An N-terminal methionine marks one end of the binding site on the target, D-aminoacyl-tRNA deacylase, which is paired here with a 93-residue minibinder. All structures and binding outcomes are computed predictions, not measurements.

Target: MKAILQRVLSASVTVEKELVSSIGKGILVFAAVAPGDTQKDAEFMAAKVLKMRLWDDDERGRWKRSVQDINGEVLCVSQFTLLASTKKGTKPDFHGALGPEEARDLYQYFFSKVQEGYDAKKVKDGVFQAMMEVALVNDGPVRTPTSVI

Starting binder: GSNIESDDGDFSIEDLTLVAEIPNVRRYQATVRDEDGPTDAIADLIRISGNLYNLIVEAGDDELVMLARVDDDTVTVESSGNIVLFDDDDDDQ

Predicted complex (target, then binder):
């Protein structure tokens, strides 16, 4: 199972111009379920999401507080294209990607474990395999190097 | 090609050359340069939605994850202090 955690001031998901979910300060999670993943892998990832220390503490210094410690929100989005980055070589592919039903069931299990480990009111989901429009406000320094490729 | 530099100048991602493309993913060969010199790298530009992308760079044993915005051939990196990539397929015990 692969995930990217992005610290945000806000994030939202829109499908067909309808707002599905939004959060304030917290984390936006892009998650992909891989072939061979189990419910235990989903449980472990859910715990990592909630325990990852991404905020500072006034006394202890940088990266000491989790999303739970700051009473933040969590927005989870399924993103199977993350699996392309797991392969060495010159060609990205989705070799061994799960079927849509298997991937949905295990992703939904992951999401349920994030909710159970925290607060269901503060944990939001997108729409699995929908054409989602994701918007976010980054919580951190913004770098804007420009590259033409 | 063009260079992508870190905010603090600690490293740059250079010489991006497109080597493969599938829907929503562009893969580049690149060089990551820091104080220790150049390292060969693979950079994947993975679409989130619209023109918003994740840029994932593998250099040696290191992975760099960034948020990027792409307009035509121009990549603008929006860094966050805290983007984390997990791959836990091997941590099942």
């Amino acid at each position: 199972m692969k995930a990217i955690l992005q610290r945000v001031l806000s994030a939202s998901v829109t499908v067909e111009k309808e707002l599905v979910s939004s959060i304030g300060k917290g984390i936006l999670v892009f998650a992909a379920v891989a072939p061979g993943d189990t419910q235990k892998d989903a449980e472990f990832m859910a715990a990592k999401v909630l325990k990852m220390r991404l905020w500072d503490d006034d006394e202890r210094g940088r990266w000491k507080r989790s999303v739970q410690d700051i009473n933040g929100e969590v927005l989870c989005v399924s993103q199977f294209t993350l699996l392309a980055s797991t392969k060495k070589g010159t060609k990205p592919d989705f070799h061994g990607a799960l079927g849509p039903e298997e991937a949905r069931d295990l992703y939904q299990y992951f999401f349920s474990k994030v909710q159970e480990g925290y607060d269901a009111k503060k944990v939001k989901d997108g729409v699995f395999q929908a054409m989602m429009e994701v918007a976010l406000v980054n919580d951190g320094p913004v770098r804007t190097p420009t590259s033409v490729i | 090609g063009s260079n992508i530099e870190s905010d603090d100048g600690d490293f740059s991602i250079e010489d991006l050359t497109l080597v493969a493309e599938i829907p929503n993913v562009r893969r580049y060969q690149a060089t990551v340069r820091d104080e220790d010199g150049p390292t060969d790298a693979i950079a994947d530009l993975i679409r989130i939605s619209g023109n918003l992308y994740n840029l994932i760079v593998e250099a040696g044993d290191d992975e760099l994850v960034m948020l990027a915005r792409v307009d035509d051939d121009t990549v603008t990196v929006e860094s966050s202090g805290n983007i984390v990539l997990f791959d836990d397929d091997d941590d099942d015990q």

Mutations are made on the baseline, the best design so far. Residues belong to the binder unless marked as the target's.

## Candidate 1

Mutations p.Phe86Ile and p.Asp88Glu alter neighbours: Phe86 touches target Leu5, Met45, Lys48 and Met52, and Asp88 forms a salt bridge with that lysine. The mutant should bind more avidly than the starting design and becomes the baseline. These contacts persist, while Glu88 trades packing against target Phe44 for Lys48. Isoleucine may suit the strand, although neither mutation is isolated.

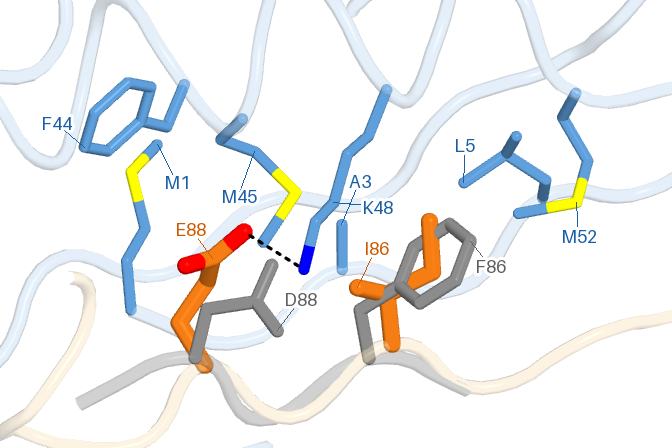
Mutations p.Phe86Ile and p.Asp88Glu (old gray, new orange) with target Leu5, Met45, Lys48 and Met52 (blue). Each close-up shows one of several predicted models, with close polar atoms joined by dashes; only those that persist from model to model count as bonds in the text.

## Candidate 2

Mutations p.Tyr53Trp and p.Glu58Lys replace strand residues lacking persistent target contacts. Predicted affinity stands about level with the baseline's, and neither is kept. Trp53 remains unengaged, and Lys58 approaches target Lys2, an apparently tolerable repulsion.

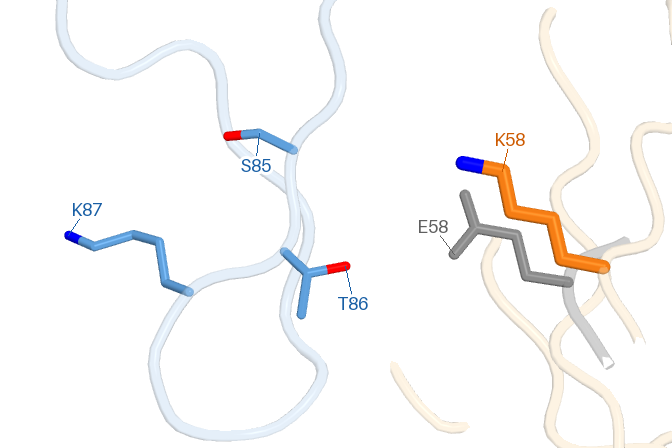
Mutation p.Glu58Lys with target Ser85, Thr86 and Lys87.

## Candidate 3

This candidate combines p.Arg27Ile, p.Asn54His and p.Ser79Ala, all in strands. Arg27 hydrogen-bonds to the target backbone at Ala84 and Gly89, Asn54 touches target Ile4, and Ser79 hydrogen-bonds to target Asn138. Modelled binding surpasses the baseline's, and all three are kept. Ile27 and Ala79 rest against target Pro92 and Asn138, respectively. His54 adds packing against target Phe30 and a hydrogen bond to target Gln6, suggesting that a polar ring suits this mixed surface.

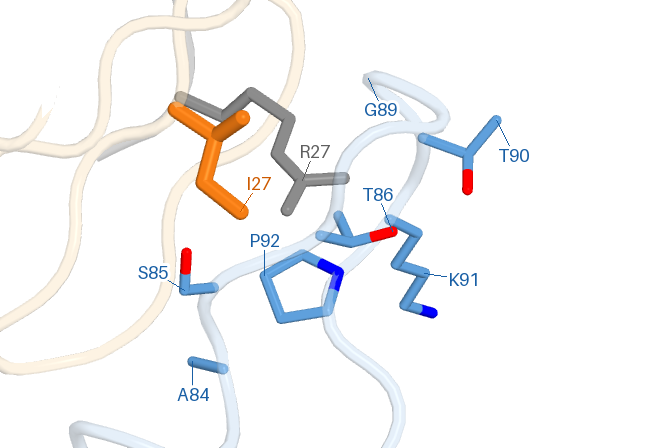
Mutation p.Arg27Ile with target Ala84, Gly89 and Pro92.

## Candidate 4

Before p.Asp7Trp and p.Leu67Thr, Asp7 grazes target Arg143 and Pro145, and Leu67 grazes target Gln6 and Leu136. Against the baseline, the variant is predicted to bind more weakly. Trp7 lies against target Arg143. Thr67 gains a hydrogen bond to target Gln6 while His54 loses its own, possibly through competition.

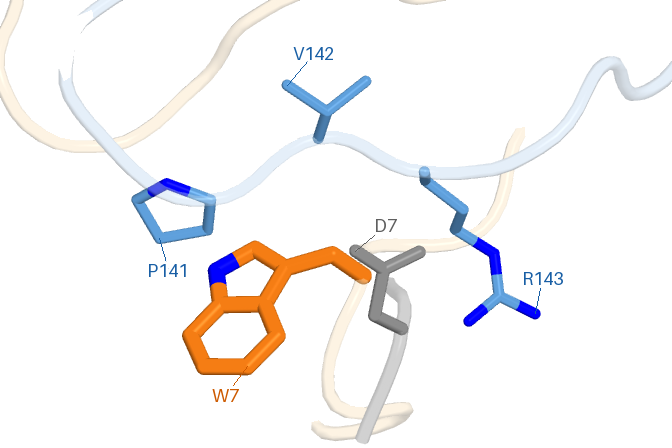
Mutation p.Asp7Trp with target Pro141 and Arg143, the old binder superposed on the new pose.

## Candidate 5

Mutations p.Ala79Lys and p.Glu88Asp replace residues touching target Asn138 and Lys48, respectively. The mutant should bind less avidly than the baseline. Lys79 only brushes target Pro141 and Arg143, and Asp88 loses its salt bridge and backbone pairing. Lysine may be too long, or too positive, beside that arginine.

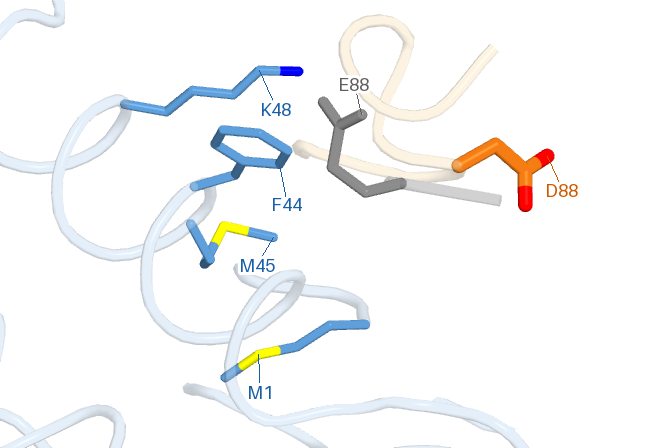
Mutation p.Glu88Asp with target Met1, Met45 and Lys48.

## Candidate 6

This candidate carries p.Ser2Ile, p.Val25Trp and p.Val77Gln. Ser2 hydrogen-bonds to the backbone of target Val148, Val25 touches target Thr81 and Ala84, and Val77 skims target Arg143 and Thr144. Predicted affinity stands far below the baseline's. Trp25 additionally reaches target Ser85, Pro92 and Phe94, but Ile2 and Gln77 disengage, and Asp44 loses its hydrogen bond to target Ser85. These losses may outweigh the broader packing.

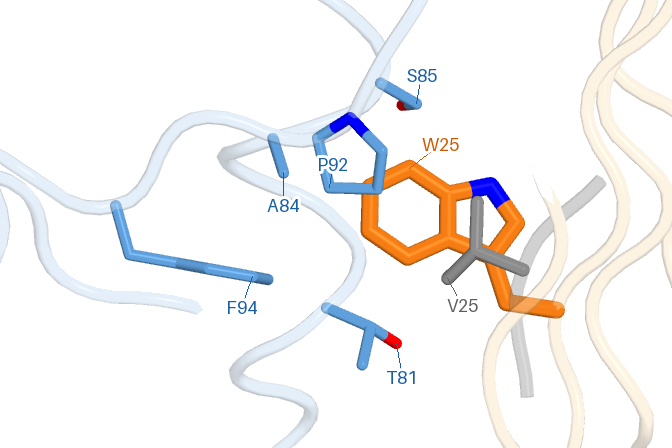
Mutation p.Val25Trp with target Thr81, Ser85 and Phe94.

## Candidate 7

Mutations p.Ser49Gly and p.Leu67Gln replace a serine hydrogen-bonded to the backbone of target Val134 and a leucine grazing target Gln6. Modelled binding resembles that of the baseline, which stays. Gln67 hydrogen-bonds to target Gln6. Gly49 makes little contact, but its neighbours may compensate: Arg47 forms a salt bridge with target Glu133, and Ile48 pairs backbones with target Val134.

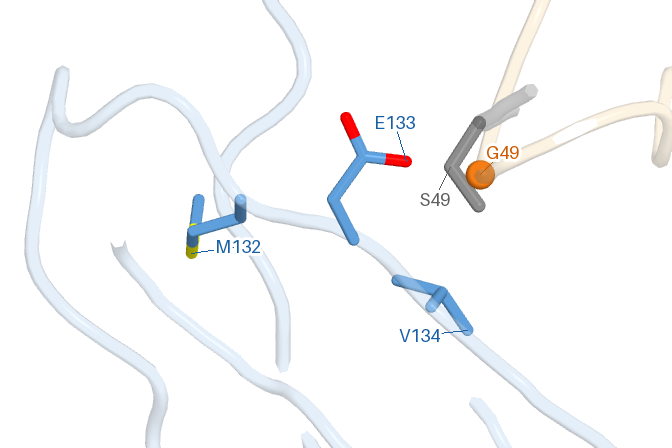
Mutation p.Ser49Gly with target Glu133 and Val134.

## Candidate 8

Mutations p.Val75Met and p.Glu88Asp alter residues touching target Ile149 and Lys48, respectively. Variant and baseline are expected to bind about equally, so neither mutation is retained. Met75 keeps its contact and pairs backbones with target Ser147. Asp88 preserves the salt bridge this time, suggesting that glutamate's extra length is dispensable.

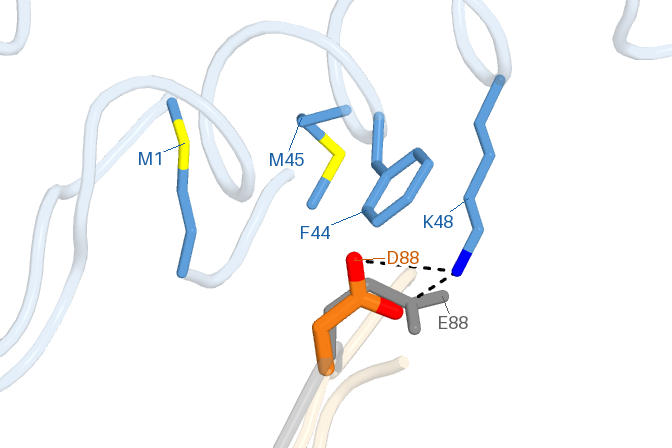
Mutation p.Glu88Asp with target Met1 and Lys48.

## Candidate 9

Before p.Ala20Asp and p.Asp44Thr, both in strands, Ala20 touches target Lys91 and Pro92, and Asp44 hydrogen-bonds to target Ser85. The mutant should bind more avidly than the baseline and replaces it. Asp20 keeps both contacts, whereas Thr44 loses the hydrogen bond. Elsewhere, Asn3, Ile4 and Asp7 engage target Thr146, Val148 and Arg62, respectively. Negative charge near target Lys91 may help, although no salt bridge appears there.

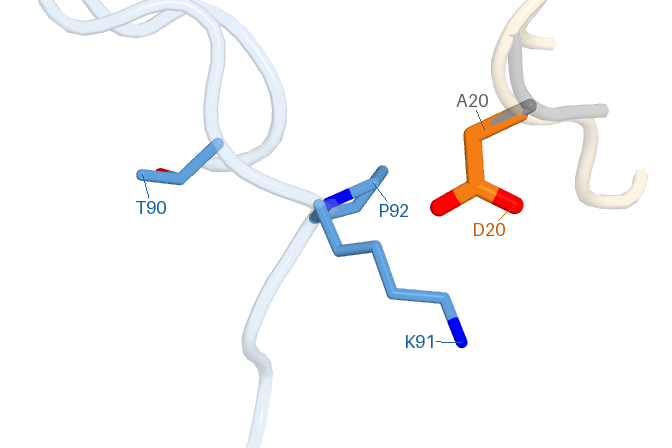
Mutation p.Ala20Asp with target Lys91 and Pro92.

## Candidate 10

This candidate combines p.Ile13Val, p.Asn82Leu and p.Ile83Leu. Ile13 grazes target Val148, loop residue Asn82 hydrogen-bonds to the target backbone at Arg7 and Asp139, and Ile83 touches target Gln6. Predicted affinity stands far below the baseline's. Val13 disengages and Leu83 keeps its contact. Leu82 reaches target Trp63 but, lacking a side-chain amide, loses the bond to target Asp139, which may contribute to the drop.

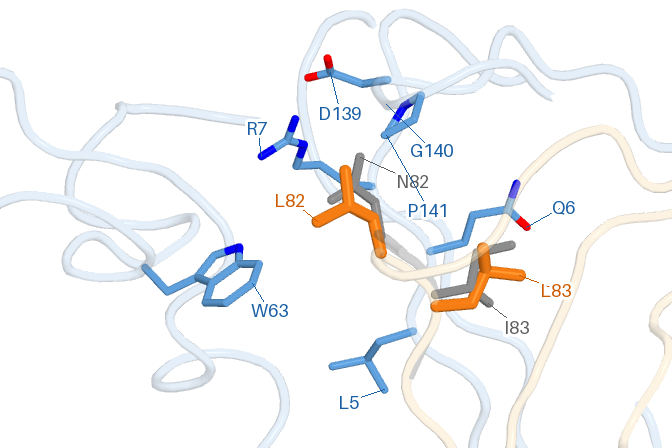
Mutations p.Asn82Leu and p.Ile83Leu with target Gln6, Arg7, Trp63 and Asp139.

## Candidate 11

Mutations p.Pro23Leu, p.Ser80Arg and p.Asp90Glu lie in loops. Pro23 skims target Thr81, Ser80 hydrogen-bonds to target Arg143, and Asp90 forms a salt bridge with target Lys87. Modelled binding trails the baseline's by a wide margin. Leu23 meets target Phe80, Thr81 and Phe94, but Glu90 disengages and Arg80 presses against target Arg143. Repulsion between the arginines is a plausible cost.

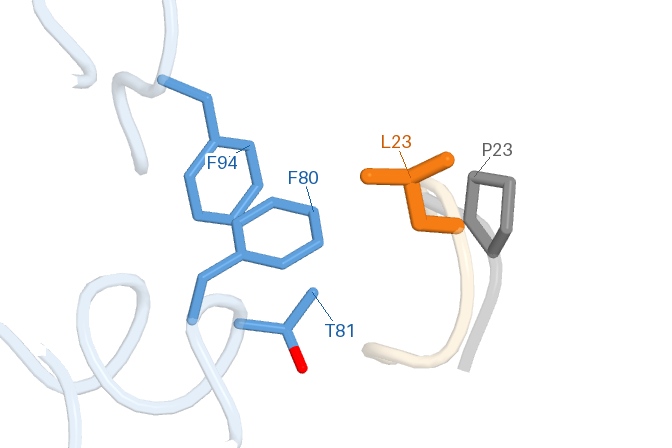
Mutation p.Pro23Leu with target Phe80, Thr81 and Phe94.

## Candidate 12

Before p.Val84Pro, p.Asp87Ser and p.Glu88Asp, Val84 pairs backbones with target Leu5, and the acids form salt bridges with target Lys2 and Lys48. Relative to the baseline, weaker binding is predicted. Both bridges disappear, and Asp88 approaches target Asp41, suggesting poorer charge matching. Pro84 retains a backbone bond, though proline cannot donate one.

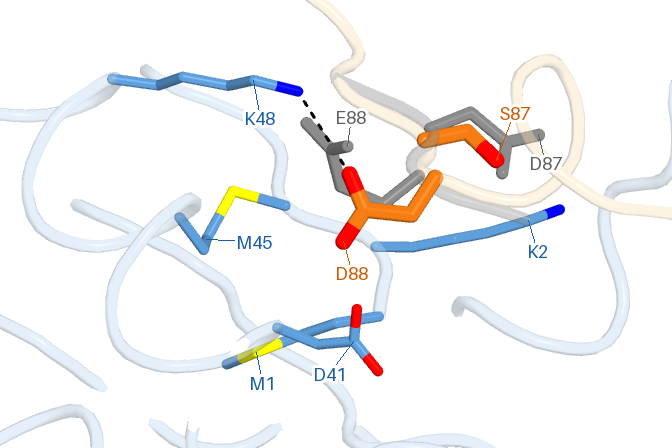
Mutations p.Asp87Ser and p.Glu88Asp with target Lys2, Asp41 and Lys48.

## Candidate 13

Mutations p.His54Asn and p.Glu58Thr share a strand, where His54 contacts target Ile4, Gln6 and Phe30, and Glu58 touches target Lys87. The mutant should bind less avidly than the baseline. Thr58 keeps its contact, whereas Asn54 retains only target Ile4, making loss of the ring the likelier cause.

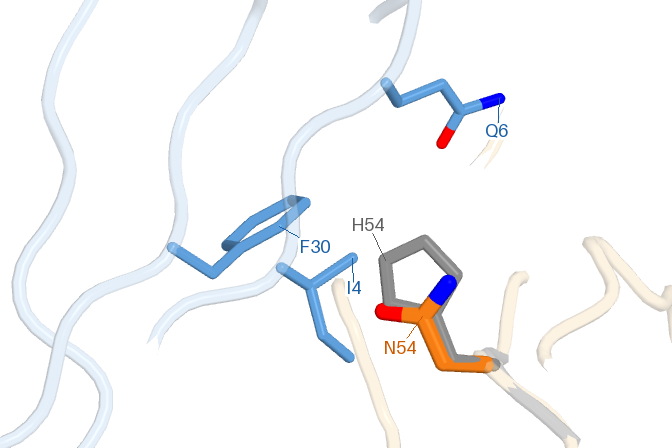
Mutation p.His54Asn with target Ile4, Gln6 and Phe30.

## Candidate 14

Mutations p.Val75Phe and p.Ile86Tyr alter strand residues paired with the target backbone, the first at Val148 and Ile149, the second at Ala3. Predicted affinity stands below the baseline's. The pose shifts: Phe75 pairs with target Ser147, and Tyr86 loses its pairing and leaves target Leu5, Met45 and Met52. Since phenylalanine fits that nonpolar patch in the starting design, tyrosine's hydroxyl may be unwelcome.

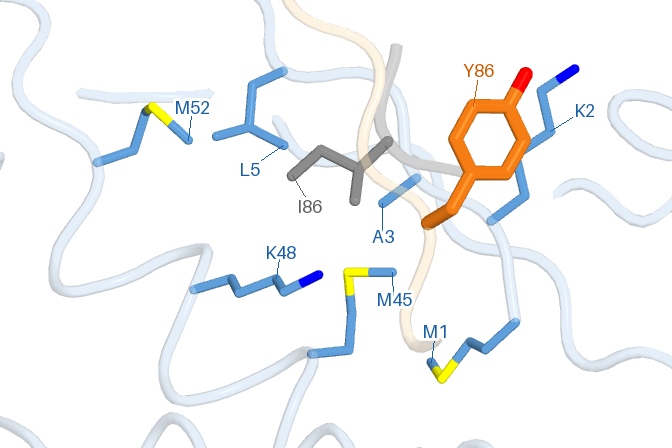
Mutation p.Ile86Tyr with target Ala3, Leu5, Met45 and Met52.

## Candidate 15

Mutations p.Leu52Phe and p.Asp90Gln replace a leucine touching target Leu136 and the acid paired with target Lys87. Modelled binding resembles that of the baseline, which stays. Neither new residue holds a lasting contact, suggesting that both original interactions contribute little.

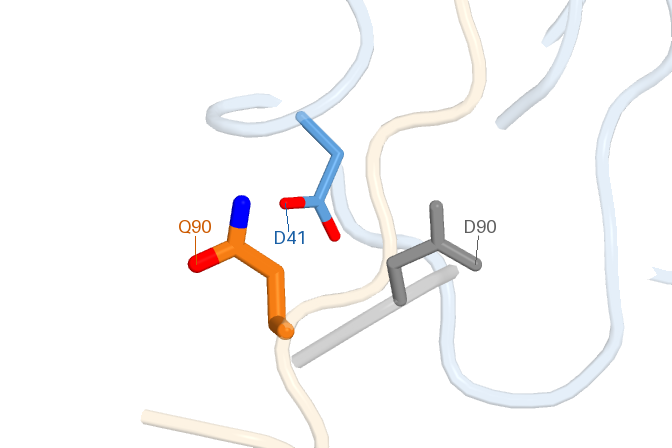
Mutation p.Asp90Gln with target Asp41, the old binder superposed on the new pose.

## Candidate 16

Before p.His54Met and p.Val84Ile, His54 contacts target Ile4, Gln6 and Phe30, and Val84 contacts target Leu5 and Met52. Against the baseline, the variant is predicted to bind far more weakly. Met54 preserves the packing but loses the hydrogen bond, while Ile84 additionally reaches target Leu54. The lost bond may matter, but local contacts do not explain so large a drop.

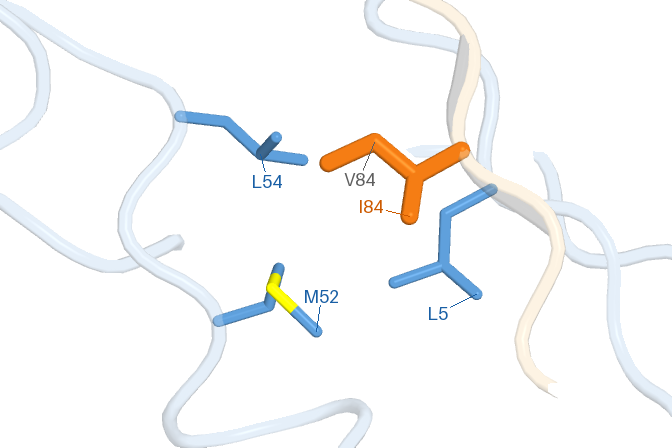
Mutation p.Val84Ile with target Leu5, Met52 and Leu54.

## Final design and target preferences

Candidate 9 is best overall and is predicted to bind far more tightly than the start. It carries p.Ala20Asp, p.Arg27Ile, p.Asp44Thr, p.Asn54His, p.Ser79Ala, p.Phe86Ile and p.Asp88Glu.

Final binder: GSNIESDDGDFSIEDLTLVDEIPNVRIYQATVRDEDGPTDAIATLIRISGNLYHLIVEAGDDELVMLARVDDDTVTVEASGNIVLIDEDDDDQ

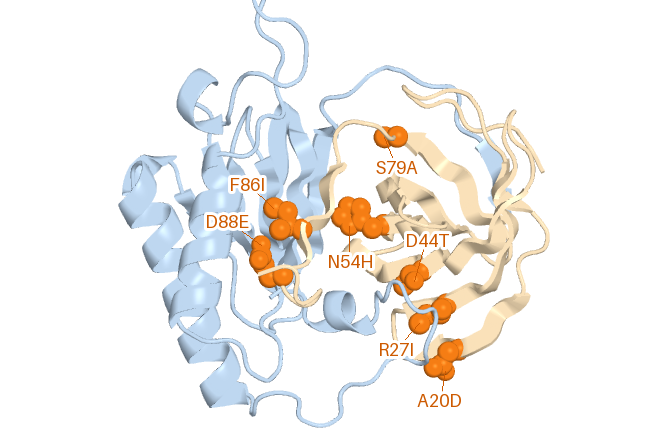
The final complex, with the target pale blue, the binder pale orange and mutated side chains as orange spheres.

The predictions favor backbone pairing with both ends of the target, through binder positions 82, 84, 86 and 88 at its N-terminus and 75 and 77 at its C-terminus. Side-chain preferences remain inferences, because mutations come in groups. Isoleucine at 86 suits the methionine-rich patch, and isoleucine at 27 suits target Pro92. His54 combines packing with a hydrogen bond to target Gln6, and Asn82 supplies an amide for the target backbone. Acids at 20, 87 and 88 complement target lysines, while small residues fit at 79 and 80.

The predictions disfavor positive charge beside target Arg143, tyrosine at 86, and nonpolar replacements at 54 or 82. Added bulk at 23 or 25 widens the contact surface, but appears only in candidates predicted to bind far more weakly.